The target is a bacterial cyclic nucleotide-binding domain-containing protein. The site runs along its long C-terminal helix and takes in neighbouring helices, strands and loops.

Target sequence: MNEGALGRLYEDGETVVNQGEVGNCMHVVQSGQVAVLIAGPGGETQVGTLGTGDVFGEMALFTGEPRTATIRAQGRARILTVDKRQFLRRAHEDPSLAFSILHKMAHRIKELNLEVVRLKGAGAGL

Starting design, a 78-residue helical minibinder: SEEREKEIKELAKELKKNAKETKKLAAEYGGESEEEFDEFDKIDFEELLKKGKFDELIIELFKQSSSLRKFIYKLLNQ

Backbone model:
């Protein structure tokens, strides 16, 4: 439940993860918002926002790939950091977080399948 | 519990449906990805969920989504 589940508070503009870092943890937004920023020629560009219940960094945790974006608090945000051992322990007791991640990935794969159909359907009509 | 077992079966069904659709799309629209997507269709998602193999499942789904993104990028850049 909430025992030891309380994340760290981040102040406005405080960085949670930097693009390009190799990490062994994922994060859950417990309250507030974070900006998703990608480095470009003119500096950082915000490409998204994550809020309460959103998960980030799960791919870095499981694949070892570098972070693909910088995540920075946008206003005050509470962020729970979870390493692989903590994830597996929590999933053993209550797999709701794991199911949440898997459902999001399933939805994303479905959307990608639909995008393939859309692109091939549009092209095939020539 | 019975509720959790229902959740597992529903999620496994969705994951399997996605893998089958991806395999179908790869076979229909071609590409070097067909063998890779066939491997995803062979995964016993329900068994992995029942065993709590969440890290393995996340890795496999990431691989599938990565392969699909590459295929989409090829389609967009033709």
């Amino acid at each position: 439940m909430n025992e030891g589940a309380l994340g760290r508070l981040y102040e406005d503009g405080e960085t949670v993860v930097n693009q390009g870092e190799v990490g062994n943890c994922m994060h859950v937004v417990q309250s507030g918002q974070v900006a998703v920023l990608i480095a470009g020629p003119g500096g950082e560009t915000q490409v998204g926002t994550l809020g309460t219940g959103d998960v980030f960094g799960e791919m870095a945790l499981f694949t070892g790939e570098p972070r693909t974006a910088t995540i920075r608090a946008q206003g005050r945000a509470r962020i729970l950091t979870v390493d692989k051992r903590q994830f597996l322990r929590r999933a053993h007791e209550d797999p709701s977080l794991a199911f949440s991640i898997l459902h999001k990935m399933a939805h994303r794969i479905k959307e990608l399948n639909l995008e393939v159909v859309r692109l091939k359907g549009a092209g095939a009509g020539l | 519990s019975e509720e959790r077992e229902k959740e597992i079966k529903e999620l496994a069904k969705e994951l399997k449906k996605n893998a089958k659709e991806t395999k179908k799309l790869a076979a229909e629209y071609g590409g070097e990805s067909e063998e890779e997507f066939d491997e995803f269709d062979k995964i016993d998602f329900e068994e992995l969920l029942k065993k709590g193999k969440f890290d393995e499942l996340i890795i496999e789904l990431f691989k599938q989504s990565s392969s699909l993104r590459k295929f989409i990028y090829k389609l967009l850049n033709q």

All structures and binding outcomes here are computed, not measured.

The binder starts out using mainly helices 1 and 4. On helix 1, I8 and L11 lie against target F99, N18 hydrogen bonds to the backbone of target A106, and T22 to target N113. On helix 4, F54, I58 and L61 cover a hydrophobic patch including target F87, L102 and M105, while L68, I72 and L76 continue along target L112, V116 and L119.

Round 1 makes E14->N and E21->A on helix 1, and predicted binding is essentially unchanged. Position 14 lets go of target A106, and A21 only grazes target N113, which suggests that neither glutamate contributes much. The starting design remains the current lead.

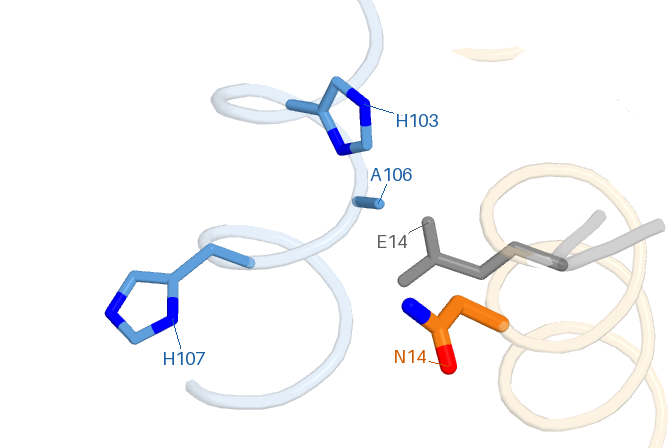
E14->N near target H103, A106 and H107, with the old side chain gray, the new one orange and target residues blue. These views use one predicted model apiece and draw its polar contacts as dashes; only those that persist from model to model count as bonds in the text.

Round 2, L25->Y with F54->A, is strongly favored by the calculation. Y25 keeps target N113 and V117 but loses V116. A54 gives up the ring's broad packing and just brushes target A98, F99 and L102. Meanwhile, binder E7 and D55 gain hydrogen bonds to target H103 and H92, respectively. The binder may be seating differently, though neither replacement can be credited alone. Both enter the current lead.

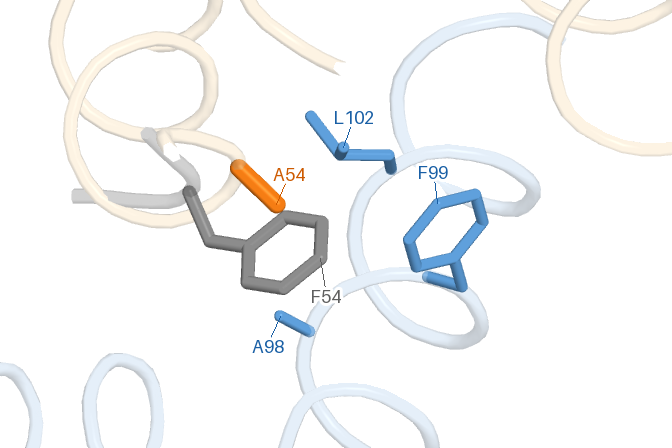
F54->A by target A98, F99 and L102, with the old binder overlaid on the new pose.

Round 3 combines Y29->D and F62->V, and ranks far lower. D29 trades packing on target V116 and K120 for a salt bridge to that lysine. Binder F62, on helix 4, reaches target M26, F87 and M105, whereas valine meets M105 and the target's own F62. The salt bridge probably cannot repay the lost aromatic packing, and the pair is dropped.

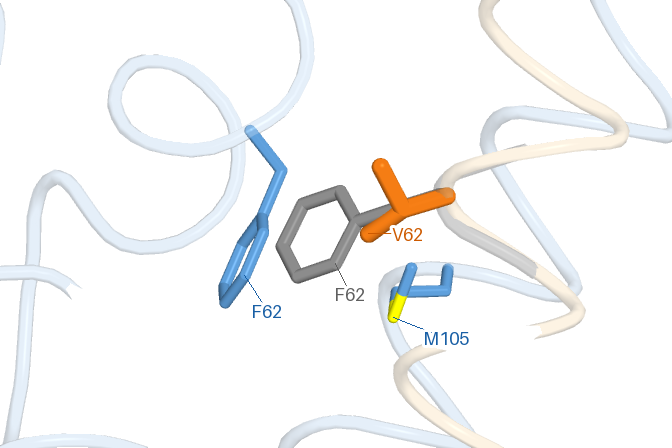
Binder F62->V by target F62 and M105, with the old binder overlaid on the new pose.

In round 4, K63->S and L76->F are predicted to impair binding severely. Position 63 has no stable target contact either way, so suspicion falls on 76, near the end of helix 4. Leucine there links target strand residues I38 and T45 with L119, while phenylalanine touches only target L119 and K120. Binder D55 also loses its hydrogen bond to target H92. Neither replacement is kept.

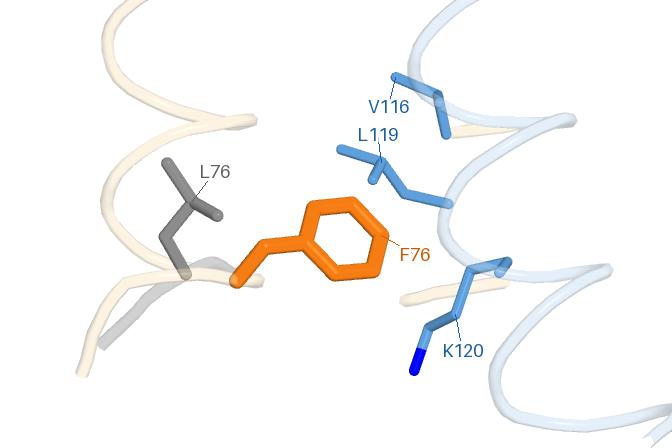
L76->F by target V116, L119 and K120, with the old binder overlaid on the new pose.

Round 5 brings E7->R and L68->Y, and predicted binding is greatly reduced. R7 stays on target F99 but loses the hydrogen bond to H103, plausibly because arginine cannot stand in as an acceptor. Y68 keeps target L112, adds V116 and hydrogen bonds to N113. Those extra contacts do not save the pair, and the current lead stands.

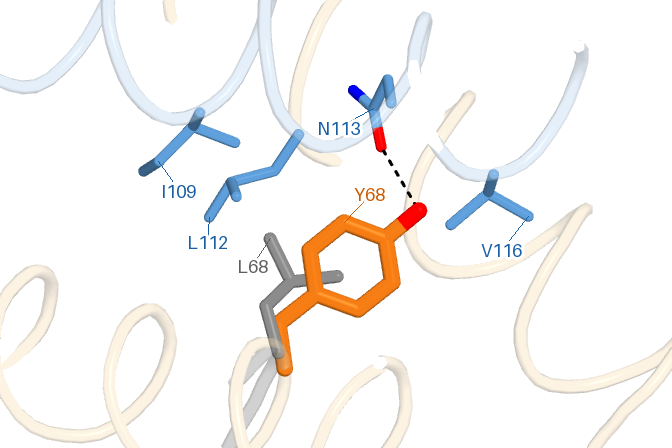
L68->Y among target I109, L112, N113 and V116, with the old binder overlaid on the new pose.

Round 6 tries E21->R, K24->M and S65->P, which the calculation strongly disfavors. The variant cannot be placed reliably on the target, so there are no new contacts to interpret. Beforehand, these positions touch the target lightly at most. Proline in the middle of helix 4 is a likely culprit, since it lacks the backbone NH that helical hydrogen bonding needs. All three are discarded.

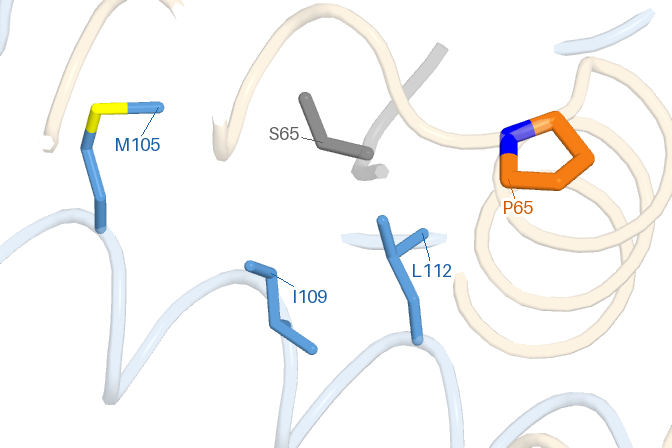
S65->P near target M105, I109 and L112, with the variant overlaid on the earlier design's pose.

Round 7, R69->W with L75->Y, is predicted to be highly deleterious. W69 spreads onto target V36, V47 and M59 but forfeits the arginine's hydrogen bond to target T68. Y75 leaves target V116 and hydrogen bonds to the backbone of L119. Binder K70 and Y73 also lose target T68 and A39, respectively, hinting that the added bulk disturbs this end of helix 4. Neither carries forward.

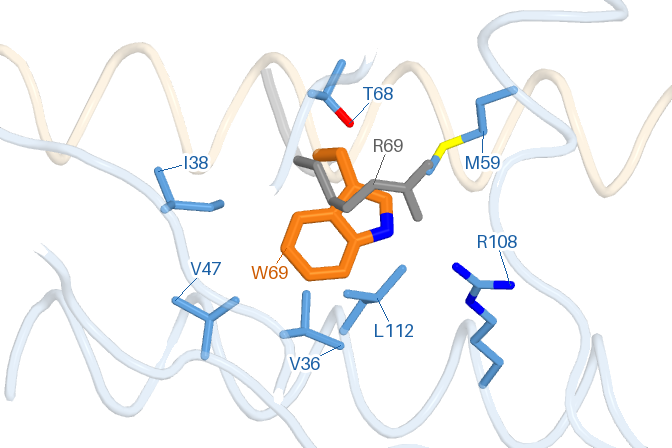
R69->W among target V36, I38, V47, M59, T68 and L112.

Round 8 makes Y25->L, F71->L and Y73->F, and ranks higher. The restored L25 regains target V116, and nearby binder E21 returns to target N113. L71 still covers target V116, and F73 still rests on target I38 and A39, so those contacts need neither the ring at 71 nor the hydroxyl at 73. Leucines may fit better around target V116, but the contacts change too little to say. This becomes the current lead.

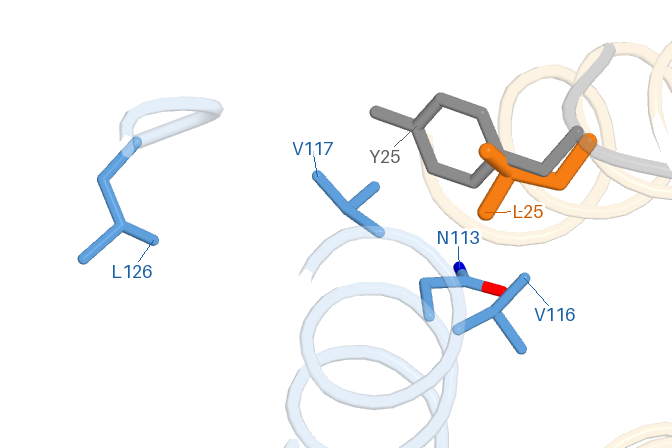
Y25->L beside target N113, V116 and V117.

With I72->V and L76->M in round 9, predicted binding is sharply reduced. I72 touches target I38, L112, E115 and V116, of which the shorter valine retains only E115. M76 holds target L119 but loses I38 and T45, as phenylalanine did. Both appear to loosen the hydrophobic bridge between the target's helix and strands, and neither is retained.

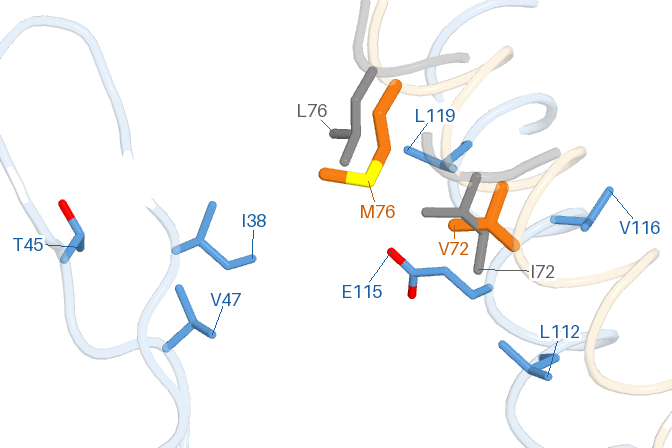
I72->V and L76->M among target I38, T45, L112, E115, V116 and L119.

Round 10 pairs A54->F with S65->A and is predicted to improve binding. The returning phenylalanine packs against target P95, A98 and F99, although binder D55 loses its hydrogen bond to target H92. A65 lightly touches target M105, I109 and L112, and alanine should suit both that nonpolar surface and its own helix better than serine. Both join the current lead. Removing F54 and restoring it have each been part of a gain, so its separate value is unresolved.

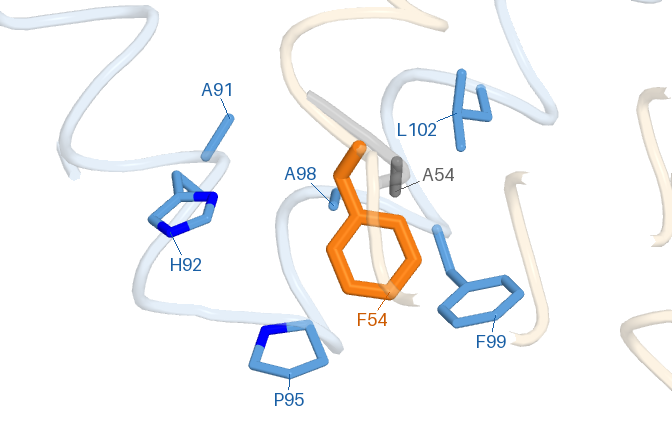
A54->F beside target P95, A98, F99 and L102.

Round 11, F54->V with L68->F, ranks much lower. V54 no longer holds target P95, A98 or F99, and F68 loses target L112 without finding another steady partner. Since alanine at 54 featured in an improved design, small size alone is a weak explanation. Valine's poor helix propensity or the ring at 68 may matter more. The current lead stays.

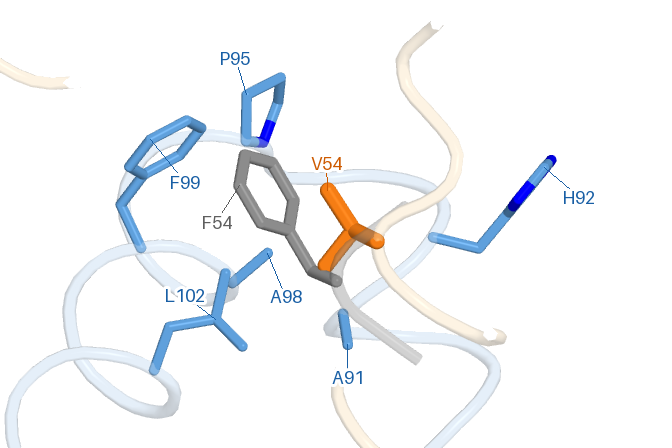
F54->V near target P95, A98, F99 and L102.

Round 12 introduces L25->F, F54->L and L68->W, and is heavily disfavored by the calculation. L54 keeps the same partners as phenylalanine. W68 extends onto target N113 and V116, just the residues that F25 loses, and binder N18 loses its backbone hydrogen bond to target N113. The larger rings may be crowding helix 1 away from the target. The set is dropped.

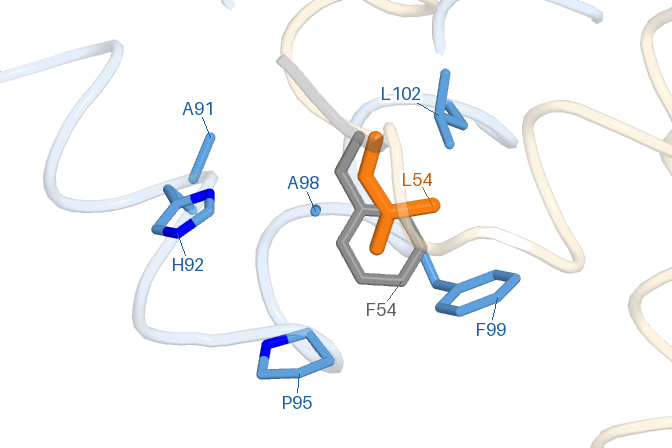
F54->L near target P95, A98, F99 and L102.

In round 13, R4->K and L61->P are predicted to be deleterious. K4 loses the arginine's contact with target F99. P61 keeps target M105 but exchanges I109 for L102, and neighbouring binder F62 loses target M26 and F56. Local distortion of helix 4 by proline would fit that pattern. Neither replacement is adopted.

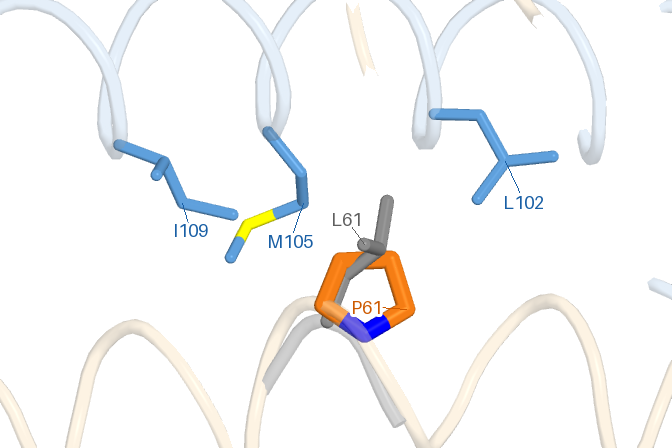
L61->P beside target L102, M105 and I109.

Round 14 makes L11->Q, I58->V and R69->Q, and predicted binding is reduced by a wide margin. The binder shifts on the target. Q11 gains a hydrogen bond to the backbone of target H103 but leaves F99, and V58 loses target F87, I101 and L102. Neutral Q69 lacks the arginine's salt bridge to target E58 and its hydrogen bond to target T68. Any of these losses could be responsible, and the current lead is unchanged.

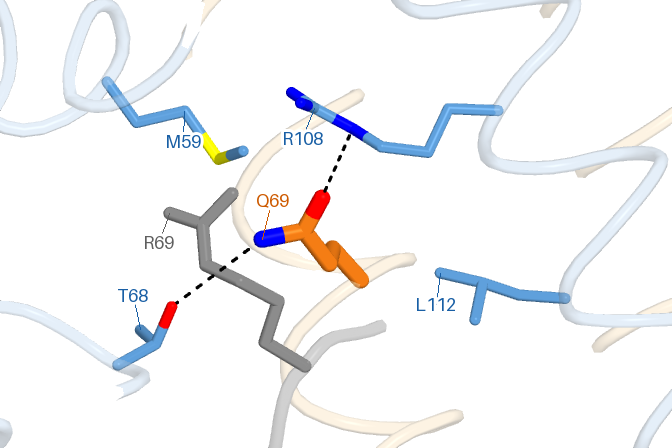
R69->Q near target M59, T68, R108 and L112, with the old binder overlaid on the new pose.

Round 15 combines E21->A, Y29->W and F62->V, and is predicted to impair binding greatly. A21 was part of a neutral pair earlier, and W29 keeps target K120. The clearest change is at binder 62, where phenylalanine reaches target M26, V55, F56, M59 and M105, but valine only target E58 and M59. Together with round 3, this suggests that the pocket needs the ring's reach. None is kept.

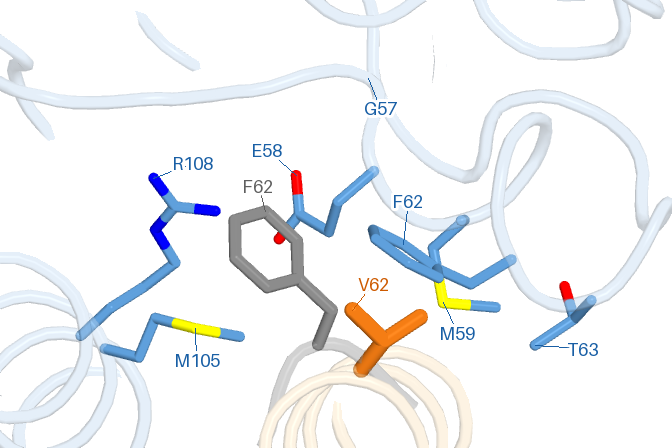
Binder F62->V near target E58, M59, F62 and M105.

Round 16, with L25->S, A65->I and L68->E, ranks far lower. S25 hydrogen bonds to target N113 but abandons V116 and V117. I65 presses on target L102, M105 and I109, while E68 leaves target L112 and puts a charge against nonpolar I109. The binder shifts, perhaps from extra bulk at 65 combined with lost leucine packing. These replacements are dropped.

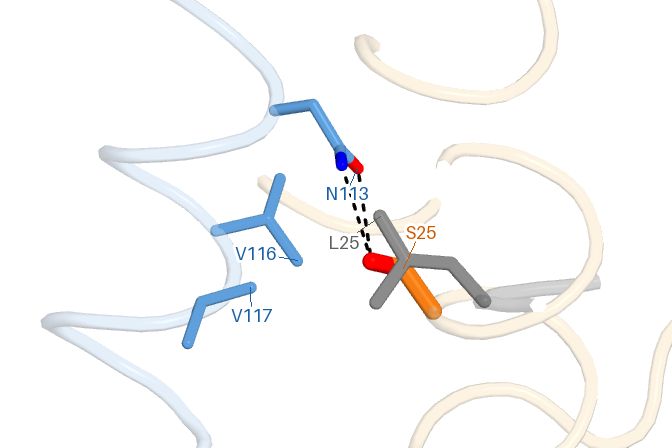
L25->S beside target N113, V116 and V117.

The best design overall comes from round 10. It ranks far higher than the start and has a confidently predicted interface. Because both round 2 replacements were reversed, its net changes are S65->A, F71->L and Y73->F.

Final sequence: SEEREKEIKELAKELKKNAKETKKLAAEYGGESEEEFDEFDKIDFEELLKKGKFDELIIELFKQASSLRKLIFKLLNQ

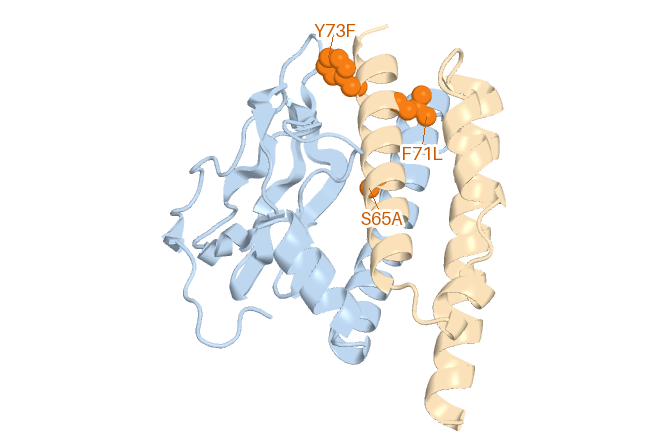
The final complex, with the target pale blue, the binder pale orange and side chains that differ from the start as orange spheres.

For this target, the predictions favor a closely fitted hydrophobic face along the C-terminal helix that also reaches the adjoining strands. Replacements always came in groups, so preferences at single positions are inferences. The main packing comes from binder L11, I58 and L61 along target F99 to I109, an aromatic F62 in the pocket by target M26 and F56, and leucines at 25 and 68 along target L112 to V117. Binder I72 and L76 bridge target I38 and L119, with F73 alongside. Position 54 appears to accept phenylalanine or alanine depending on context, and 65 seems best kept small.

Around that face, the predictions favor keeping specific polar partners: binder E7 with target H103, N18 and T22 with the target's A106 backbone and N113, and R69 with target E58 and T68. They disfavor designs with proline in helix 4, valine at binder 58, 62 or 72, an aromatic or acidic residue at 68, or a side chain at 76 that loses touch with the target's strands.